# Interface edits in a nanobody against a Streptomyces LysR substrate-binding domain-containing protein

The starting design was a nanobody (VHH) that sat with all three CDR loops against its target, a LysR substrate-binding domain-containing protein from Streptomyces. All structures and outcomes here were predicted computationally, and none was tested by experiment.

Target: MAHMLAEDDQVVIRLAWWERAAARRGDVRVPLAAVRRVTVEPDWWRALRGIQESGICVPGALCLGTRRHQAGKDFAAIRPGRPVVCIELWSSTPFRLLAVSARDDVEAEAAAGLFRRVAPRIDASTPWRQPLPVPDESE

Starting nanobody: EVQLVESGGGLVQPGGSLTLSCAASGFTVSDNLMAWYRQAPGKKRELVAYIFPDGFTGYMKSVKGRFTISRDNAKNSVYLQMNSLRAEDTAVYYCAAFIFRTARFYWGQGTLVTVSS

Modelled complex:
């Protein structure tokens, strides 16, 4: 199962072998300096923005891969019914959002807390538990 | 060649139990996403239960706690244990496989489950 970790000044999304096969890519890596905001989204469907561009979406079971919307691309590894760790990124990266399901709320909050502590450029101007913005309808 | 063959459907009274079986060939069940779907007359096919290679399972809300998906890797087979059956569970049940390496879905021919007095 995909999971997030901090390694070598990067956010790393580590993919299981079957996830690499289905998404046709390796691990996702972005600089920790690119992290703008980290939230936990309890309503998993809110973390699925735009439409599937690559990877797979098995309704009710898994959405994995790149999603495209008017503001850019997201990477999603979402299992319905679980909280989602959402990392919003500054514009210098290939993704606007990284969205990865955790097993439960405890794991999700621990991961979010870690990234907030280690990311050097967190945007302090927004509330910690703000709902994800709808892509591009207001932008 | 990928094949999925369901069995174990039949007529059962409300509150009863059935076990559905799915024999797979042409791929390894433990390497792929295995699922059960169902389709009631006049309704869309819906996902009932699934199992991932790491053993992670999921269920639709109306069957959670009553149905259990499992697999036997030695027999290359997947099962659906259905307990506390209700009339609303009446449907044709389909075994399905998503093959991660090819990104392709495969379906069995289905097995009918009828829950009635």
């Amino acid at each position: 199962m995909a999971h997030m970790l901090a390694e070598d000044d990067q956010v790393v999304i580590r993919l299981a072998w079957w996830e690499r096969a289905a998404a046709r890519r390796g691990d996702v890596r972005v600089p920790l300096a690119a992290v703008r905001r980290v939230t936990v989204e309890p309503d998993w469907w809110r973390a699925l923005r735009g439409i599937q561009e690559s990877g797979i979406c098995v309704p009710g079971a898994l959405c994995l891969g790149t999603r495209r919307h008017q503001a850019g691309k997201d990477f999603a590894a979402i299992r319905p019914g679980r909280p989602v760790v959402c990392i919003e990124l500054w514009s210098s990266t290939p993704f606007r959002l990284l969205a990865v399901s955790a097993r439960d709320d405890v794991e999700a909050e621990a991961a979010a807390g870690l990234f907030r502590r280690v990311a050097p450029r967190i945007d302090a101007s927004t509330p910690w538990r703000q709902p994800l913005p709808v892509p591009d309808e207001s932008e | 060649e990928v094949q999925l063959v369901e069995s174990g459907g039949g007529l059962v009274q409300p509150g009863g139990s059935l076990t559905l079986s799915c024999a797979a060939s042409g791929f390894t069940v433990s390497d792929n996403l295995m699922a059960w779907y169902r389709q009631a007359p006049g309704k869309k096919r819906e996902l009932v239960a699934y199992i991932f290679p790491d053993g992670f399972t999921g269920y639709m809300k109306s069957v959670k706690g009553r149905f259990t998906i499992s697999r036997d890797n030695a027999k290359n087979s997947v099962y659906l244990q259905m307990n506390s059956l209700r009339a609303e569970d009446t449907a044709v049940y389909y075994c399905a496989a998503f093959i991660f390496r090819t990104a392709r879905f495969y379906w069995g021919q289905g097995t009918l489950v009828t829950v009635s007095s």

Numbering is sequential along each chain and follows no antibody scheme. On a helical part of the target, binder D31 and R101 met W17, binder P53 and D54 met W18, and binder F100 spanned W18 and A22. Binder L33, L47, Y50, F52, F98 and F105 covered the target's nonpolar stretch from I56 to L62, while binder F56 lay against target R79 and R82.

Each variant was made from the best design so far, called the template, and compared with it. Edits always refer to the binder.

## Contacts around the target's tryptophans

F100->T, in CDR3, was predicted to impair binding. The phenylalanine had rested on target W18 and A22, and with threonine the nanobody could not be placed reliably. A small, polar side chain probably covered too little of this nonpolar surface.

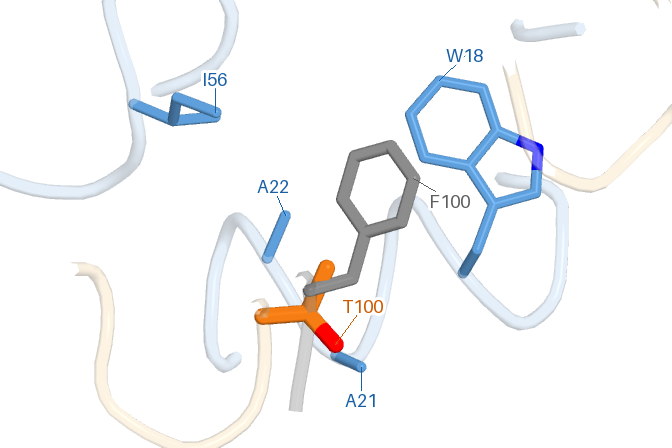
F100->T beside target W18, A21, A22 and I56, with the old side chain in gray, the new one in orange and target residues in blue. These views use one predicted model apiece and draw its polar contacts as dashes; the text follows the consensus of the predictions, so the two can differ.

The CDR1 variant D31->I was predicted to bind worse. Aspartate had lain against target W17, but the variant's position on the target was uncertain, leaving no contacts to explain the loss. Greater hydrophobicity beside a tryptophan was evidently no guarantee of a better fit.

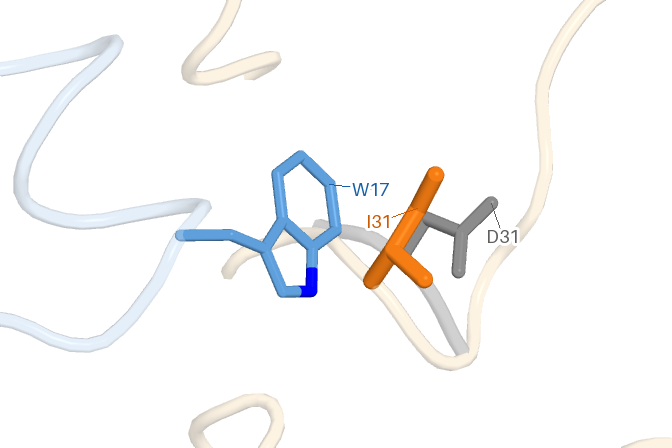
D31->I next to target W17.

Together, the CDR2 edits F52->N and F56->Y were predicted to impair binding. Binder F52 had contacted target A61 and L62, and binder F56 target R79 and R82. No dependable arrangement emerged for the variant. Lost nonpolar contact was a plausible cause, although neither edit could be blamed separately.

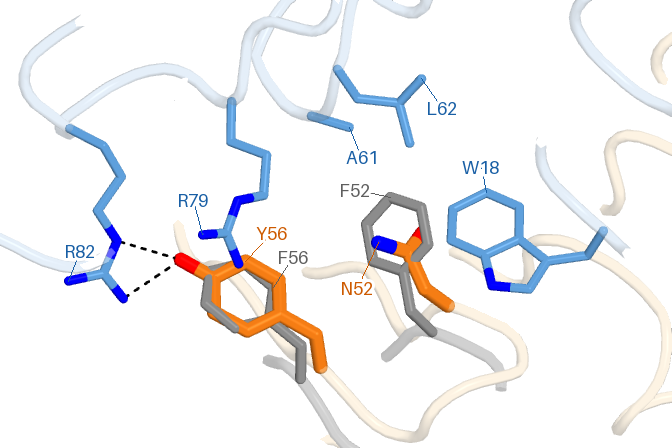
F52->N and F56->Y among target W18, A61, L62, R79 and R82.

With F52->L alone, the nanobody was predicted to bind far better, and this variant became the template. Leucine met target W18 in place of A61 and L62. Elsewhere, binder Y50 gained a hydrogen bond to the backbone of target A61, binder D54 a salt bridge with target R79, and the backbone of binder R101 a hydrogen bond to target R24. The smaller, still nonpolar side chain may have let the loops settle more closely.

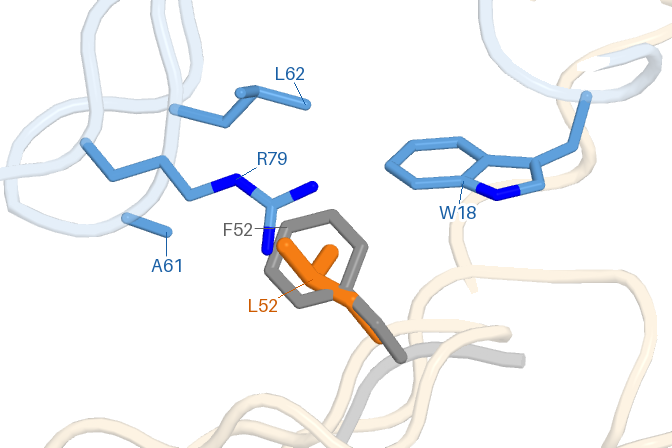
F52->L with target W18, A61, L62 and R79.

## CDR2 and the target's arginine-bearing loops

Combining D31->F with F56->L gave a variant predicted to bind worse. Binder F31 still met target W17, but binder L56 only grazed target M1 and R79. Contacts gained by binder L47 with target A61 and binder D54 with target W18 did not compensate. A flat ring at binder position 56 may suit the planar ends of arginines better, though the paired edit left this unproven.

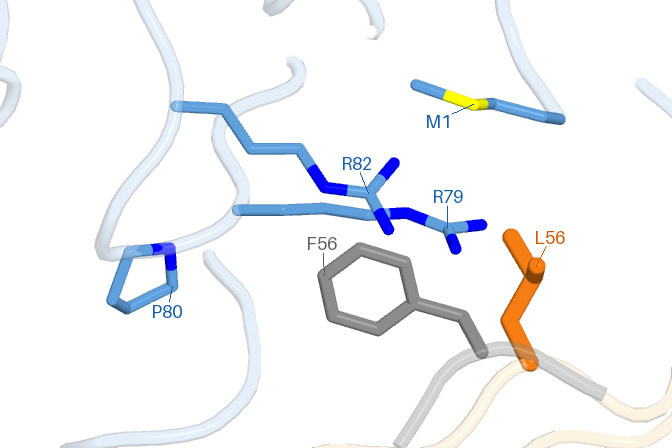
F56->L near target M1, R79, P80 and R82.

D54->G, in CDR2, was predicted to impair binding severely. Aspartate had hydrogen-bonded to the backbone of target M1 and formed the salt bridge with target R79, whereas glycine kept no lasting contact. Binder F56 also came away from target R79, although binder L47 gained contact with target A61. Removing the side chain probably both cost an anchor and loosened the loop.

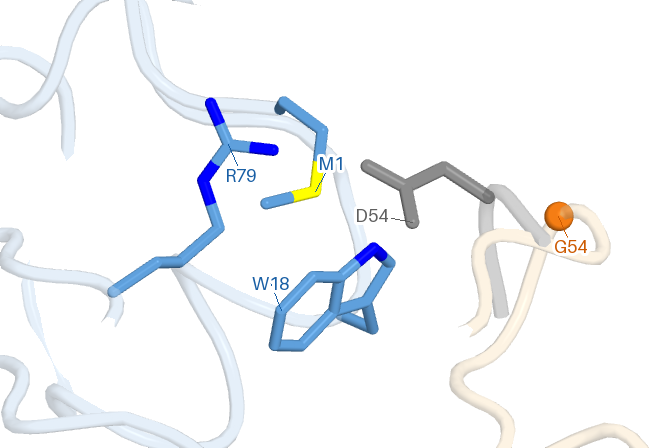
D54->G with target M1, W18 and R79.

The variant carrying F56->H and the CDR3 edit T102->Q was predicted to bind worse. Histidine only brushed target R79 and R82, against which phenylalanine had rested, while binder position 102 stayed at the fringe of target R24. This suggested that the smaller, more polar ring was responsible, but the edits were not separated.

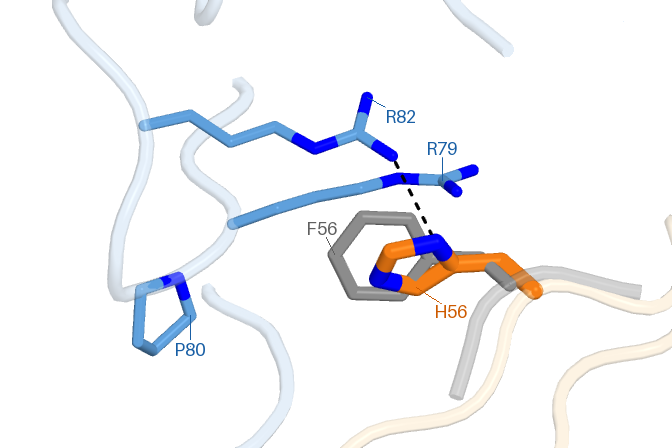
F56->H alongside target R79, P80 and R82.

## CDR3, CDR2 and the surface from helix to strands

A103->S, in CDR3, left predicted binding essentially unchanged and was not kept. Serine formed a hydrogen bond to target R24, which alanine had scarcely reached. The new bond may only have replaced ones that both partners could make with water.

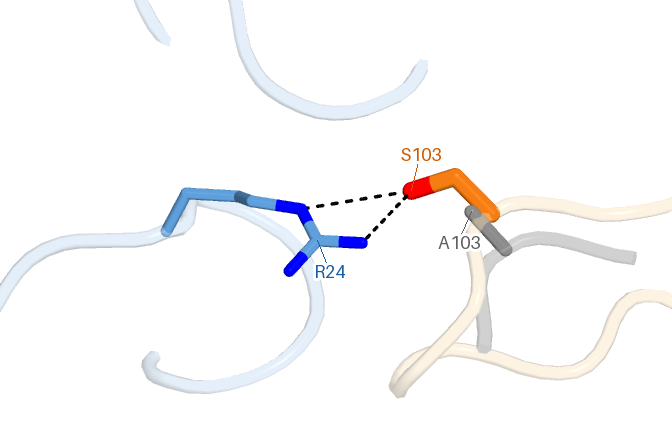
A103->S beside target R24.

F98->M, also in CDR3, was predicted to improve binding and was carried forward. Phenylalanine had contacted target I56, whereas methionine reached both I56 and V58. Binder F100 also gained contact with target A21. A flexible nonpolar chain probably followed the branched strand residues more closely than a rigid ring.

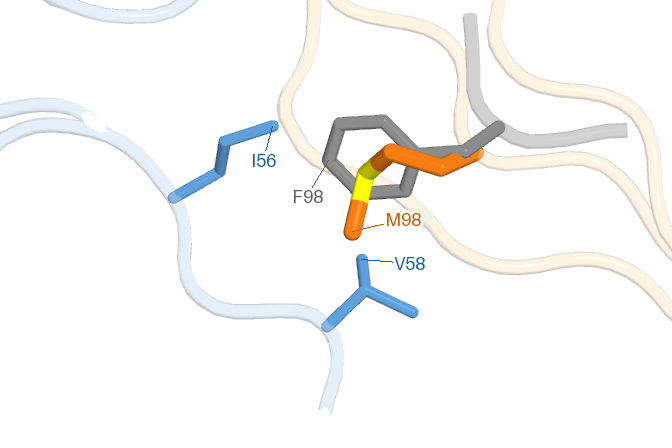
F98->M against target I56 and V58.

The pair L52->E and A103->L was predicted to improve binding, and both edits entered the template. Leucine at binder position 52 had lain against target W18 and R79. Glutamate hydrogen-bonded to the former and made a salt bridge with the latter, despite the nearby negative charge of target E19. Binder L103 nestled against target A22, R24 and I56, where alanine had only skimmed the last two.

Binder Y37 also gained a hydrogen bond to the backbone of target P59, the backbone of binder T57 bonded to target R82, and binder F56 reached target M1. In exchange, binder D54 lost its salt bridge, binder L33 left target V58, and binder F100 left target A21. Polar pairing and fuller nonpolar contact could both have helped, but their shares were unknown.

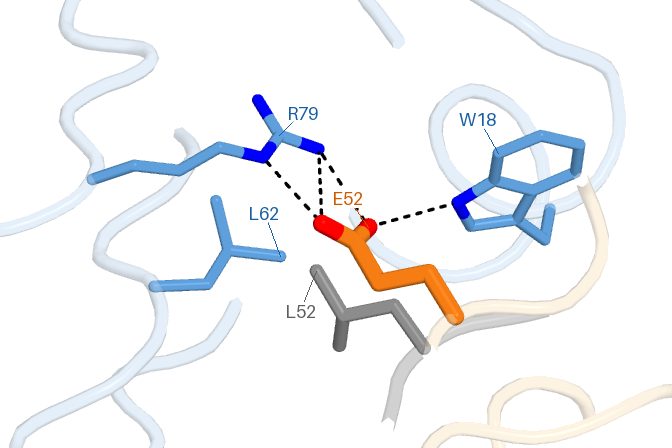
L52->E with target W18, L62 and R79.

Y50->E in CDR2, together with F100->Y, produced a variant predicted to bind far worse. Binder Y50 had covered target A61, and binder F100 target W18, A22 and I56. The variant could not be positioned with any certainty. Burying a charge or an added hydroxyl against these nonpolar residues may have been costly, and either edit could have been responsible.

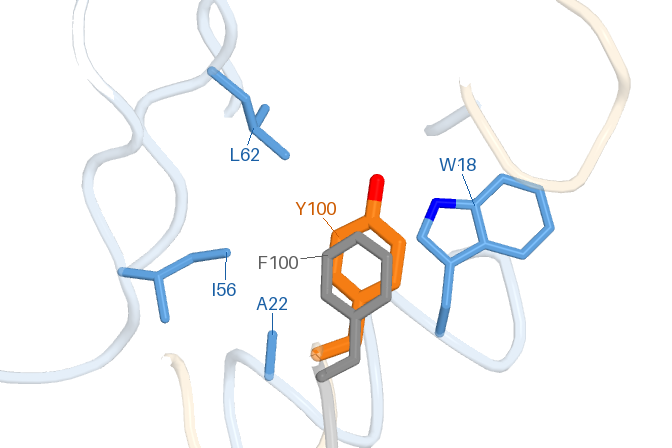
F100->Y, with the variant overlaid on the template's pose, near target W18, A22, I56 and L62.

## The binder residues surrounding target W18

D54->L made no appreciable difference to predicted binding, so the template kept aspartate. Leucine preserved contact with target W18 but gave up the hydrogen bond to target M1. Binder E52 traded its hydrogen bond to target W18 for packing, binder P53 reached target W17, and the backbone of binder F100 bonded to target R24. These gains and losses apparently balanced.

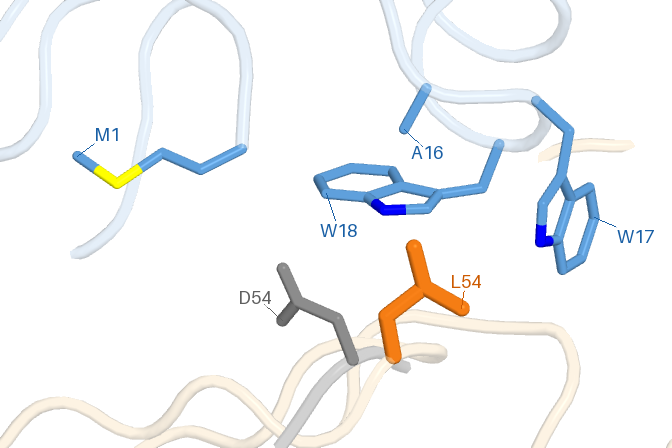
D54->L among target M1, A16, W17 and W18.

The F100->S variant was predicted to bind worse. Phenylalanine had fitted against target W18, A22 and I56, while serine made only glancing contact with target W18, A21 and A22. Target W18 also lost its hydrogen bond with binder E52 and its contact with binder D54. New packing of binder E52 against that tryptophan, and of binder L33 against target V58, did not make up the difference. Like threonine, serine seemed too small and polar here.

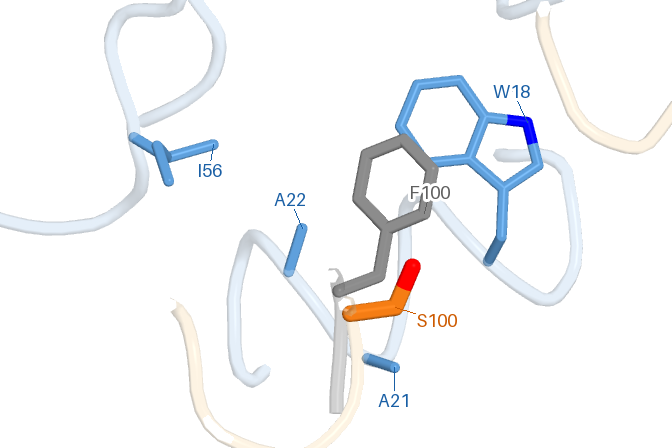
F100->S with target W18, A21, A22 and I56.

D54->S was predicted to impair binding. Serine lacked the hydrogen bond to target M1 and hardly reached target W18, and binder E52 lost its hydrogen bond to that tryptophan. Taken with glycine and leucine, this suggested that the position needed either aspartate's polar contacts or enough bulk to lean on the ring.

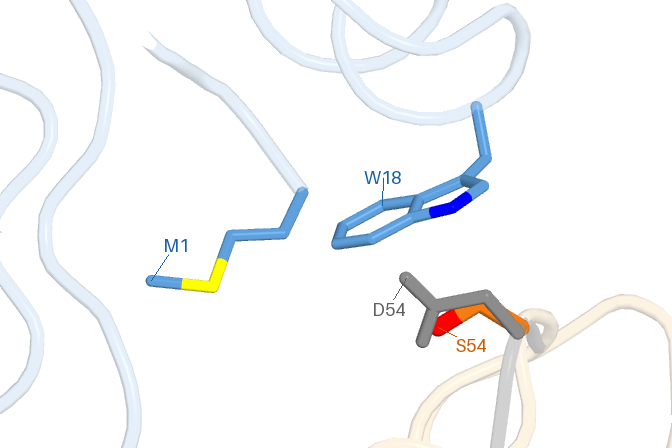
D54->S near target M1 and W18.

With P53->S, in CDR2, the nanobody was predicted to bind far worse. Proline had sat against target W18, and no trustworthy placement was obtained for the variant. Proline probably supplied both a nonpolar face and a backbone restraint that oriented its neighbours in the loop.

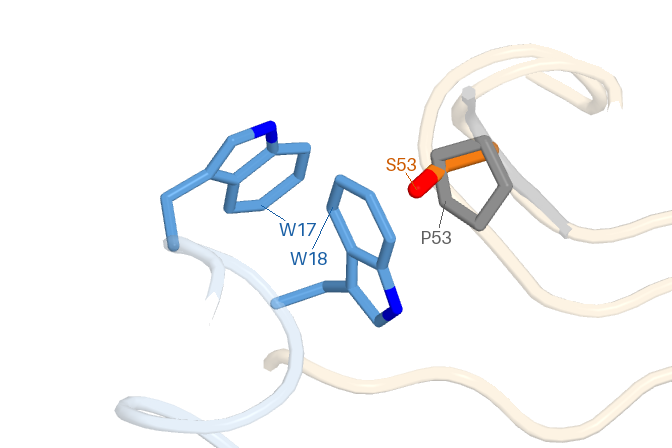
P53->S, with the variant overlaid on the template's pose, beside target W17 and W18.

## The whole interface

The best design overall carried F52->E (by way of leucine), F98->M and A103->L. It was predicted to bind far better than the starting design, and its interface was modelled with confidence.

Final nanobody: EVQLVESGGGLVQPGGSLTLSCAASGFTVSDNLMAWYRQAPGKKRELVAYIEPDGFTGYMKSVKGRFTISRDNAKNSVYLQMNSLRAEDTAVYYCAAMIFRTLRFYWGQGTLVTVSS

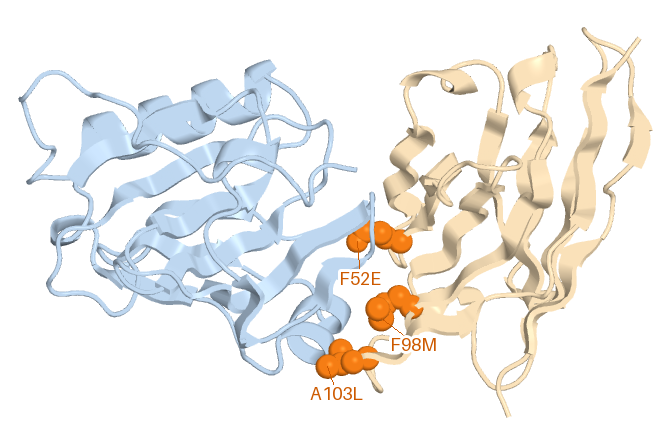
The final complex, with the target in pale blue, the binder in pale orange and side chains that differ from the start as orange spheres.

The predictions favored a binder that enclosed target W18 with proline at position 53, phenylalanine at 100, and aspartate or leucine at 54. At binder position 52, leucine was much preferred to phenylalanine, and glutamate, paired with target W18 and R79, did better still when accompanied by leucine at binder position 103. Along the target's I56 to L62 stretch, the favored binder had flexible methionine at 98 and retained L47, Y50 and F105. Against the target's arginines, it kept phenylalanine at 56, although replacements there were tried only alongside other edits.

The predictions disfavored small polar residues at binder position 100, serine at 53, glycine or serine at 54, isoleucine at 31, and glutamate at 50 combined with tyrosine at 100. An added hydrogen bond to target R24 from binder position 103 brought no predicted gain by itself.